Q: The target is a cupin domain-containing protein: MPIIRLYTGDDGQSHIEELDLESHPELAALQSTTGIVFRRVEPGYFSDWHCAPRRQFVITLEGEVEIGLGDGTVHRFGPGHATLAEDLTGQGHTTRAVGDRPRLTATVPLDG

The starting antibody Fv is: VH: EVQLVQSGAEVKKPGESLKISCKGSGYDFTDDEIGWVRQMPGKGLEWMGIINPRDSFPRYSPSFQGQVTISADKSISTAYLQWSSLKASDTAMYYCARTGNEEPAHGAMDYWGQGTLVTVSS VL: QSVLTQPPSVSGAPGQRVTISCTGSSSNIGYGYDVHWYQQLPGTAPKLLIYGNSYRPSGVPDRFSGSKSGTSASLAITGLQSEDEADYYCQSHDESLRARVFGGGTKLTVL

Predicted starting complex, target first:
């Protein structure tokens, strides 16, 4: 259930870093955002290789997601998970809605 | 408000080079990708490839890999499609289009240029 | 042959309903990819009509609707009008080609 950071490494590939509040106090500070949008997709929905469109949090409220990375690994997350998506360049990542329930997300673009 | 304006029609001979342009305005050019579409006379639409202006990394349809070069100059909000050596079979209308990179519009071409007609004949 | 198959033509009378099919496979629509639809009036650039299977951009009337099921998608036009005479294209992504693909196009005639 942690917060993760999805970012582009020097190799042009997306990587995952776990963020905890104790070592990342900036997460507990107010951050400027441009809005919030909610989205529901059915199980099996697939988004092929893409970069984050901007720095944003994607919060899973219901359902599960698989995030695929360029090294061939797949990472599965469920409700209560937040991704800080910052992989703005490079190969990017894949996403697939998985499990039995539709995936409901809140996306919060950061202002800066 | 969002506009994509393409360079004017071209009449060329086989073997000549060509670079056509697509200038975006009314939005942050690096927020979305630019795709290119060919339409041969009397035919349907063919997806040629796409470019992310943030890193100028193009991706091509297999049918067009090695046949054209897609590039971008984000400092002037412009994408390009170019040939090093034109063939008569390159005669077509070429469109650029802003391509969404966020669901549910990922891959959707929401604003199109007016098209650039390229005629290649001897 | 296009990876996404559309009927070459459909026709209808003013005020009626028509549908245009877009038949794909497990490597595209059936893999989970969205379908987008475009309208191309004669002599003009294409225009986005439907994205993400069923969403309408601002300015597209609600008599245009889209749906996706299994390996296929459908565009429905109700209240058919003479200005709807155009070519219609579906678009999706194909995993095997690793590329976006358009259907072959459907010419709509209003009788």
């Amino acid at each position: 259930m942690p917060i993760i950071r999805l970012y582009t490494g020097d190799d042009g590939q997306s990587h995952i870093e776990e963020l905890d509040l104790e070592s990342h106090p900036e997460l507990a500070a107010l951050q400027s955002t441009t809005g919030i949008v909610f989205r529901r997709v059915e199980p099996g929905y697939f988004s092929d290789w893409h970069c984050a469109p901007r720095r944003q949090f994607v919060i899973t409220l219901e359902g599960e997601v698989e995030i695929g990375l360029g090294d061939g690994t797949v990472h599965r997350f469920g409700p209560g998970h937040a991704t800080l998506a910052e992989d703005l360049t490079g190969q990017g990542h894949t996403t697939r809605a998985v499990g039995d329930r539709p995936r409901l997300t809140a996306t919060v673009p950061l202002d800066g | 408000e969002v506009q994509l304006v393409q360079s004017g029609a071209e009449v060329k001979k086989p073997g000549e080079s060509l670079k056509i342009s697509c200038k975006g305005s009314g939005y942050d050019f690096t927020d979305d990708e630019i795709g290119w579409v060919r339409q041969m006379p009397g035919k349907g639409l063919e997806w040629m490839g796409i470019i992310n202006p943030r890193d100028s990394f193009p991706r091509y349809s297999p049918s067009f890999q090695g046949q054209v070069t897609i590039s971008a100059d984000k400092s002037i909000s412009t994408a390009y499609l170019q040939w090093s050596s034109l063939k008569a079979s390159d005669t077509a209308m070429y469109y650029c289009a802003r391509t969404g990179n966020e669901e549910p519009a990922h891959g959707a071409m929401d604003y199109w240029g007016q098209g650039t007609l390229v005629t290649v004949s001897s | 042959q296009s990876v996404l198959t559309q009927p070459p033509s459909v026709s209808g009378a003013p005020g009626q309903r028509v549908t245009i099919s877009c038949t794909g496979s497990s490597s595209n629509i059936g893999y989970g990819y969205d379908v987008h639809w475009y309208q191309q009036l004669p002599g003009t650039a294409p225009k986005l009509l439907i994205y993400g299977n069923s969403y309408r951009p601002s300015g597209v009337p609600d008599r245009f609707s889209g749906s996706k099921s299994g390996t296929s998608a459908s565009l429905a036009i109700t209240g058919l009008q003479s200005e709807d005479e155009a070519d219609y294209y579906c678009q999706s992504h194909d995993e095997s080609l690793r590329a976006r693909v358009f259907g072959g196009g459907t010419k709509l005639t209003v009788l």

A: Every structure and effect on binding described here is computed, not measured.

Q: Take each chain as numbered sequentially, with H: and L: marking the binder's heavy and light chains and no prefix for the target. In what direction, if any, would H:P104→G + H:H106→P move binding?

A: Downward, by prediction. In the parent, the best design so far, these CDR-H3 residues sit against the target: H:P104 grazes R39 and Y45, and H:H106 rests on H50. The variant cannot be placed reliably, so its contacts are unknown. Removing one proline and adding another may reshape the loop.

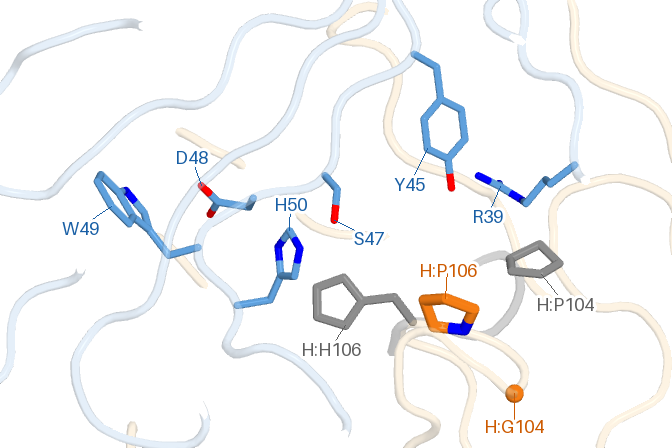
H:P104→G + H:H106→P overlaid on the parent's pose near R39, Y45 and H50, with old side chains gray, new ones orange and target residues blue. Each close-up shows one of several predicted models, with close polar atoms joined by dashes; the text counts only contacts that most of the models share.

Q: Does H:E103→R + L:D34→K render the binder less effective?

A: Yes, far less effective in the model. H:E103 in CDR-H3 lies against R39 and hydrogen-bonds to Y45 and S47, while L:D34 in CDR-L1 also bonds to Y45. No dependable pose emerges. Long, positive side chains probably make poor partners for the Y45 hydroxyl, and arginine could repel R39.

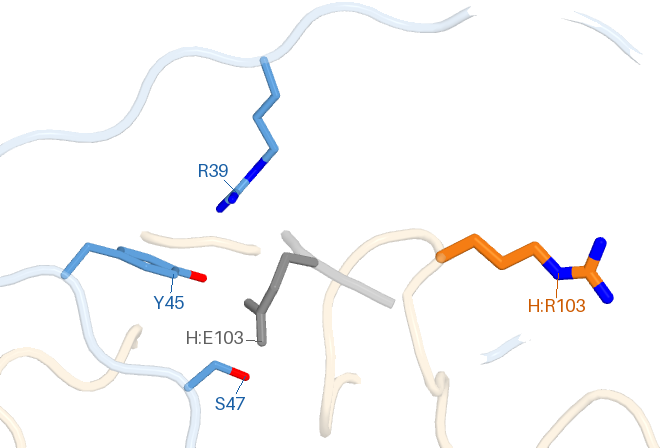
H:E103→R overlaid on the parent's pose beside R39, Y45 and S47.

Q: Would H:N101→E + H:E103→D tighten or loosen the grip on the target?

A: Loosen it, the prediction says. H:N101 in CDR-H3 sits against P53 in the parent, and the variant's placement is uncertain. Aspartate may meet Y45 and S47 at a poorer angle than glutamate, or a new charge beside P53 may be unwelcome.

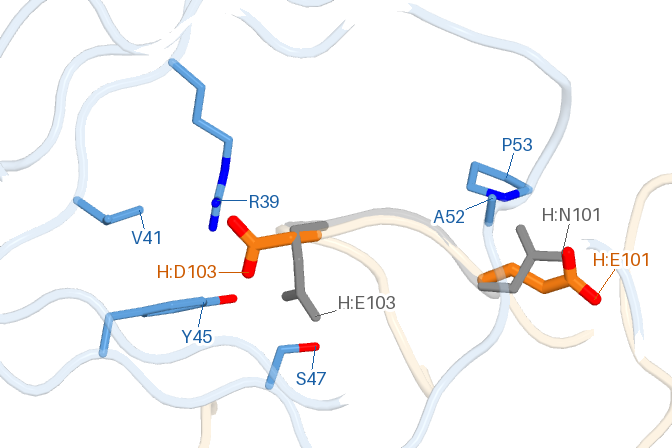
H:N101→E + H:E103→D superimposed on the parent's pose, with R39, Y45, S47 and P53.

Q: Which way, if any, would H:D55→I + L:D34→M move binding?

A: Steeply downward, as computed. H:D55 in CDR-H2 touches T89 and hydrogen-bonds to the G90 backbone, and L:D34 bonds to Y45. The new contacts are unresolved, but hydrophobic side chains are unlikely to replace those polar links.

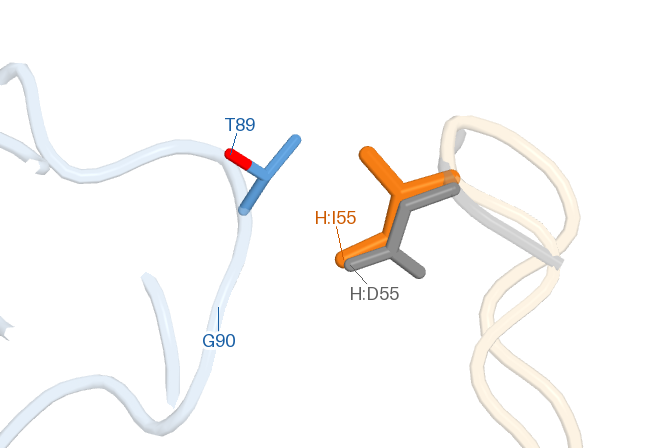
H:D55→I placed on the parent's pose next to T89 and G90.

Q: Does H:E103→S make the binder less effective?

A: No; it is predicted to be about equally effective, and the parent stays. Serine keeps the hydrogen bonds to Y45 and S47 while giving up contact with R39, and H:R54 now leans on L88. This suggests that position H:103 can do its job without length or negative charge.

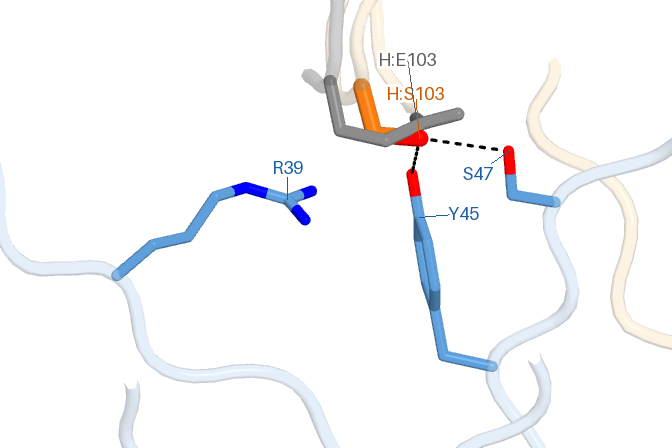
H:E103→S with R39, Y45 and S47.

Q: Would H:E102→T + H:P104→S tighten or loosen the grip?

A: Loosen it greatly, in the model. The parent's H:E102, in CDR-H3, rests on P53 and forms a salt bridge with the target's R54. The variant has no trustworthy pose. Threonine cannot supply that charge, and serine may relax a loop that proline restrains, so either change could be responsible.

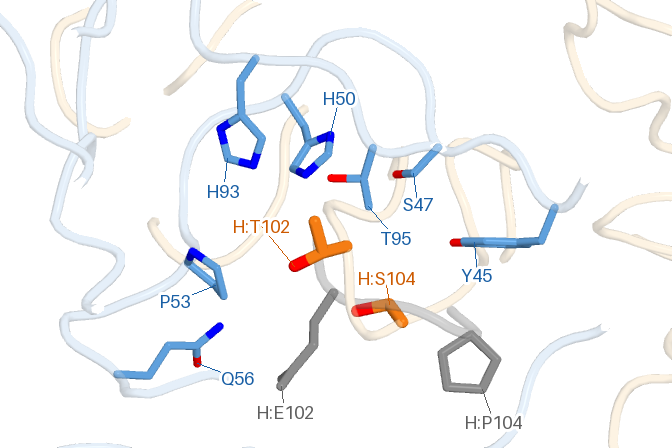
H:E102→T + H:P104→S among Y45, S47, H50 and P53.

Q: In what direction, if any, would L:Y31→F move binding?

A: No direction; predicted binding stays about level, and tyrosine is retained. Either ring at this CDR-L1 position lies against F46 and R96, with the backbone hydrogen bond to R96 intact. The hydroxyl appears dispensable.

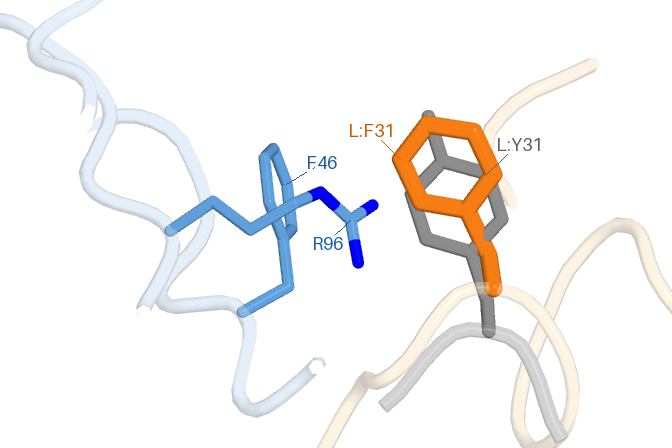
L:Y31→F beside F46 and R96.

Q: Does H:R54→K + L:G32→D leave the binder less effective?

A: Yes, much less, by prediction. H:R54 in CDR-H2 hydrogen-bonds to the backbone of A52 and P53, and L:G32 in CDR-L1 pairs backbone to backbone with F46. Where the variant sits is unclear. Lysine lacks arginine's broad hydrogen-bonding head, and a side chain in place of glycine may crowd the backbone pairing.

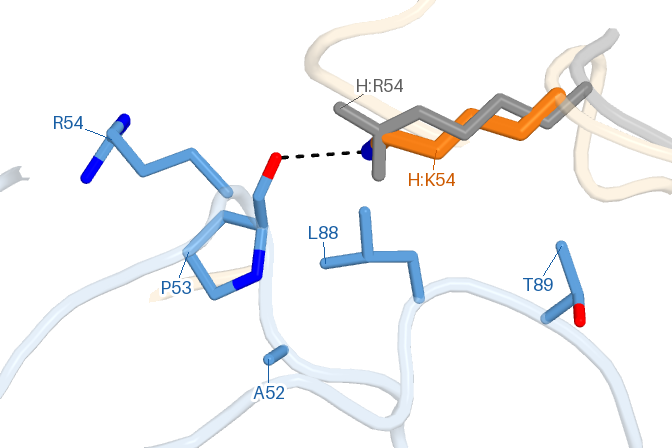
H:R54→K near the target's A52, P53, L88 and T89.

Q: Would L:Y31→I + L:E95→D tighten or loosen the hold?

A: It is expected to loosen it. L:Y31 lays its ring on F46 and R96, while L:E95 in CDR-L3 sits near the similarly charged D48. The variant's contacts cannot be read with confidence, but isoleucine removes the ring, and aspartate leaves the negative charge in place.

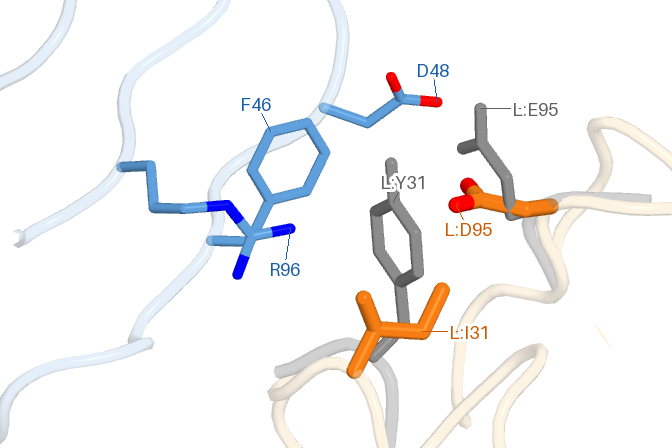
L:Y31→I + L:E95→D overlaid on the parent's pose, with F46, D48 and R96.

Q: And which way would L:Y31→L alone move binding?

A: Downward, in the calculation. The parent's contacts with F46 and R96 give way to an uncertain pose. Since phenylalanine is tolerated, while leucine and the pair containing isoleucine fall behind, this spot seems to prefer a flat aromatic ring to other hydrophobic shapes.

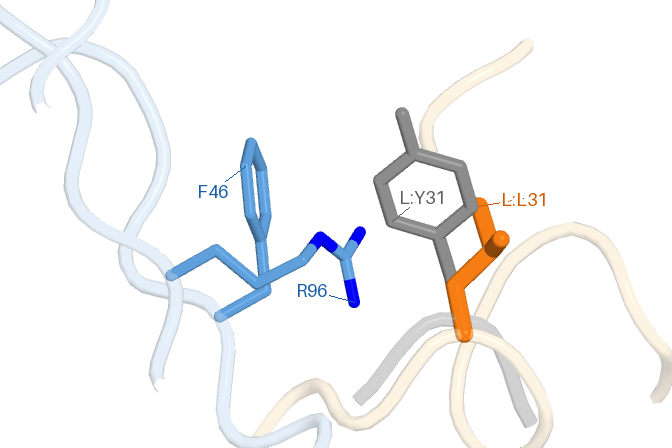
L:Y31→L superimposed on the parent's pose beside F46 and R96.

Q: Does L:H93→Y render the binder less effective?

A: No; about equally effective as modelled, so the parent is unchanged. This CDR-L3 histidine presses on D48 and hydrogen-bonds to it, whereas tyrosine only brushes D48 and W49. The bonds from L:Y33 to D48 and from H:R54 to the A52 backbone also go. In exchange, L:R100 forms a salt bridge with D48, H:R59 bonds to the G90 backbone, and L:E95 is no longer close to D48. The gains and losses may cancel.

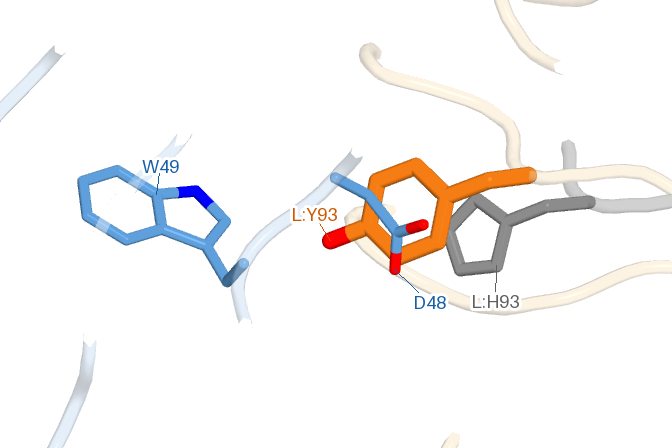
L:H93→Y next to D48 and W49.

Q: Would L:H93→S tighten or loosen the grip?

A: Tighten it greatly, by prediction, and this variant becomes the parent. Serine makes only glancing contact with D48, losing histidine's hydrogen bond, and L:Y33 loses its bond to D48 too. Those contacts do not explain the gain. One possibility is that a small side chain relieves crowding that both histidine and tyrosine impose.

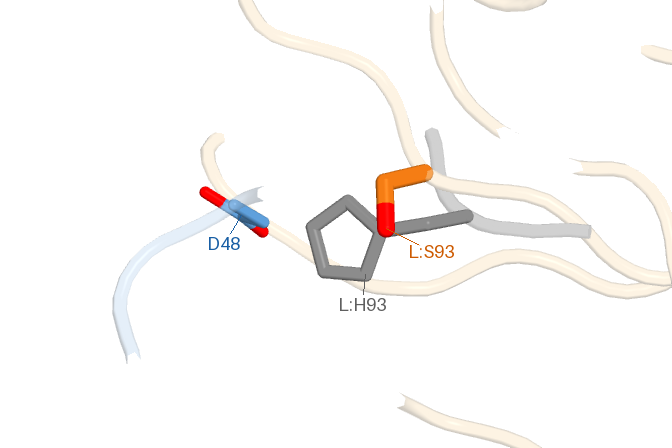
L:H93→S beside D48.

Q: On that parent, in what direction would H:D55→V move binding?

A: Sharply downward, as computed. Aspartate touches T89 and bonds to the G90 backbone; with valine, no reliable arrangement is found. Valine's side chain cannot accept a hydrogen bond, and neither can the isoleucine tried earlier, which points to a need for that polar link.

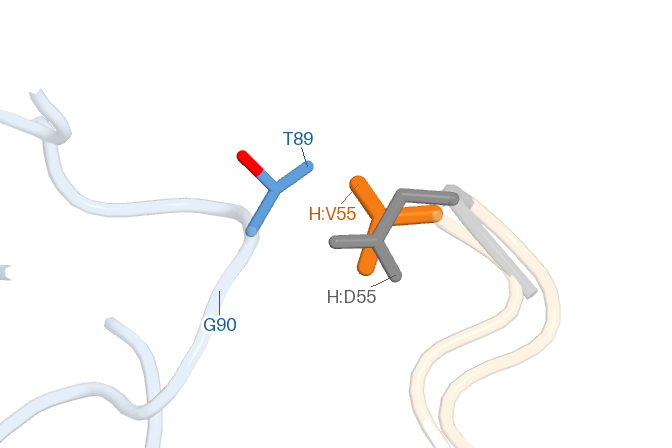
H:D55→V placed on the parent's pose near T89 and G90.

Q: Does H:R59→V + H:N101→W make the binder less effective?

A: Yes, less effective in the model. H:R59 in CDR-H2 skims W49, G90 and Q91, while valine makes no lasting contact. Tryptophan keeps asparagine's contact with P53 and spreads onto H50 and C51, and H:R54 gains a bond to the L88 backbone. The extra contact is evidently not enough: losing arginine or accommodating the large ring may cost more.

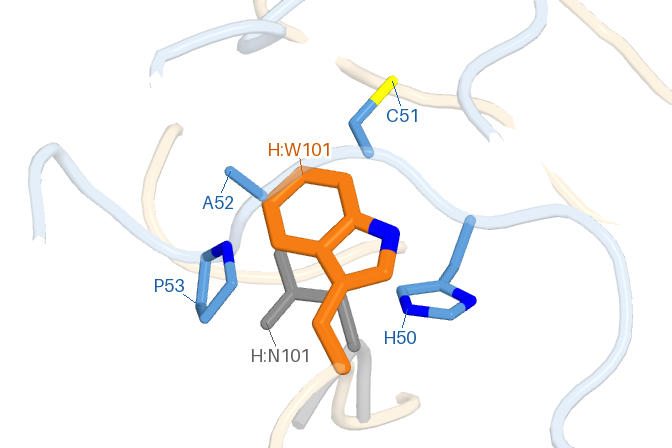
H:N101→W with H50, C51, A52 and P53.

Q: Would H:D32→Y + H:P58→T tighten or loosen the hold?

A: Tighten it, the prediction says, and both changes are carried forward. Neither H:32 in CDR-H1 nor H:58 in CDR-H2 touches the target consistently, before or after. However, H:R59 now rests on W49 and bonds to the Q91 backbone, while H:R54 loses its bond to the A52 backbone. The benefit is probably indirect, through loop shape, and cannot be assigned to either change alone.

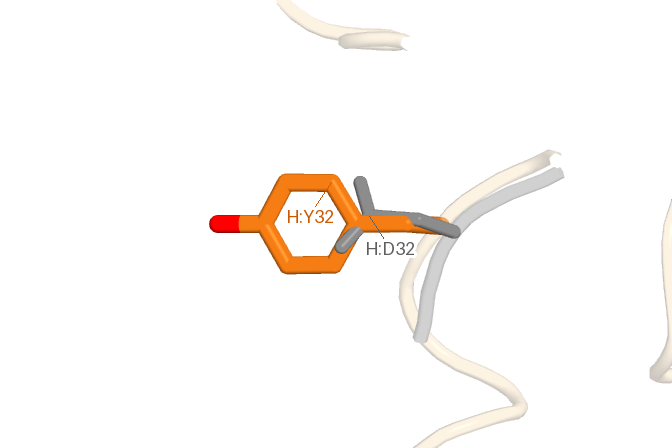
H:D32→Y, with no target residue near enough to be drawn.

Q: With this parent, which way would H:P104→G + H:H106→P move binding?

A: Far downward, by prediction. Here H:P104 rests on R39, and H:H106 bonds to S47 and lies against D48 and H50. Glycine loses steady contact, and the new proline keeps only D48. The binder shifts, bringing H:F57 onto G12, H:E102 onto H50 and H:E103 onto P53, but H:R54 loses its bond to the P53 backbone and H:R59 lets go of W49 and Q91. This pair does poorly in both backgrounds, plausibly because it distorts CDR-H3.

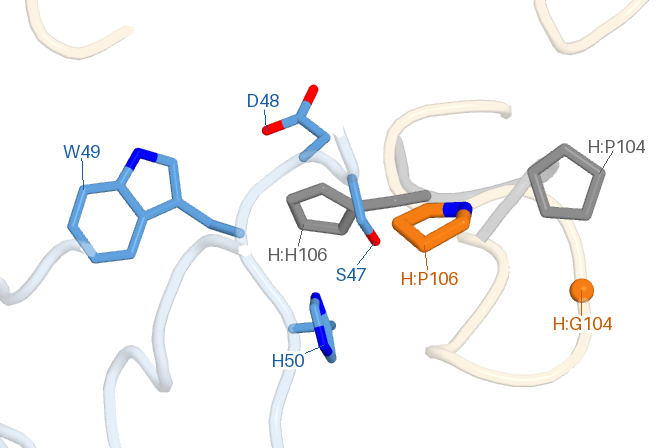
H:P104→G + H:H106→P near S47, D48, W49 and H50, with the parent overlaid on the new pose.

Q: Does H:E103→N + H:H106→I render the binder less effective?

A: No, far more effective as modelled, and both changes are kept. In this parent H:E103 touches R39 and bonds to Y45; asparagine leaves R39 and bonds to both Y45 and S47. Isoleucine stays on H50 but drops histidine's contacts with S47 and D48. H:R59 trades W49 and Q91 for a salt bridge with D48, which also gains a salt bridge from L:R100 and a hydrogen bond from L:S93. Better pairing of that acid may explain the gain, though neither change is tested alone.

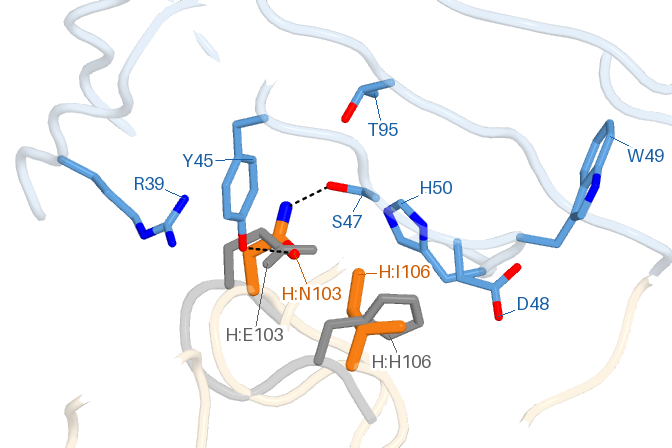
H:E103→N + H:H106→I among R39, Y45, S47, D48 and H50.

Q: Which design ranks highest overall?

A: The one carrying H:D32→Y + H:P58→T + H:E103→N + H:H106→I + L:H93→S. It is predicted to bind far better than the start, with a confidently modelled interface.

Its sequence is: VH: EVQLVQSGAEVKKPGESLKISCKGSGYDFTDYEIGWVRQMPGKGLEWMGIINPRDSFTRYSPSFQGQVTISADKSISTAYLQWSSLKASDTAMYYCARTGNENPAIGAMDYWGQGTLVTVSS VL: QSVLTQPPSVSGAPGQRVTISCTGSSSNIGYGYDVHWYQQLPGTAPKLLIYGNSYRPSGVPDRFSGSKSGTSASLAITGLQSEDEADYYCQSSDESLRARVFGGGTKLTVL

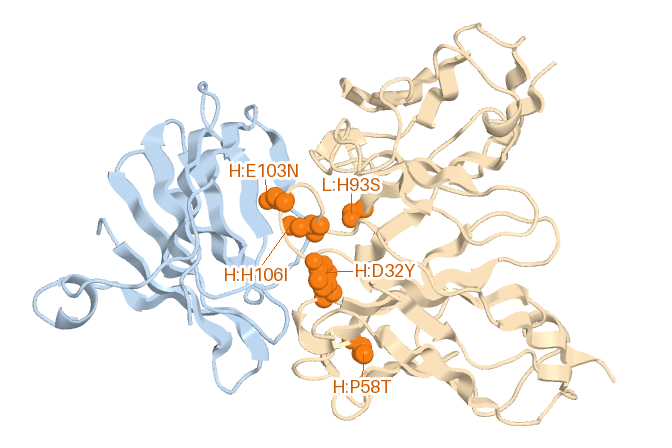
The whole final complex, with the target pale blue, the binder pale orange and side chains that differ from the start as orange spheres.

Q: What does this target want from a binder?

A: Along the strand from Y45 to S47, the predictions favor an aromatic ring at L:31 against F46, glycine at L:32 for backbone pairing, and hydrogen-bonding partners for Y45 and S47. Aspartate at L:34 and asparagine at H:103 fill that role in the best design.

Around D48 and H50, they favor a small serine at L:93, positive charges from H:R59 and L:R100 to meet the acid, and isoleucine at H:106 against H50, tested only together with H:N103.

On the other loops, they favor keeping H:N101 against P53, H:E102 paired with the target's R54, and H:D55 bonded to the G90 backbone. H:N52, H:R54 and H:F57 complete the contact with L88 to Q91, and the pair H:Y32 and H:T58 seems to help indirectly.

The predictions disfavor branched hydrophobic side chains at H:55 and aliphatic ones at L:31. On the less specific evidence of paired changes, they also disfavor positive charges facing Y45, moving the CDR-H3 proline, and replacing H:E102, H:R54 or L:G32. Added bulk is no sure route to better predicted binding here; well-placed polar partners appear to matter more.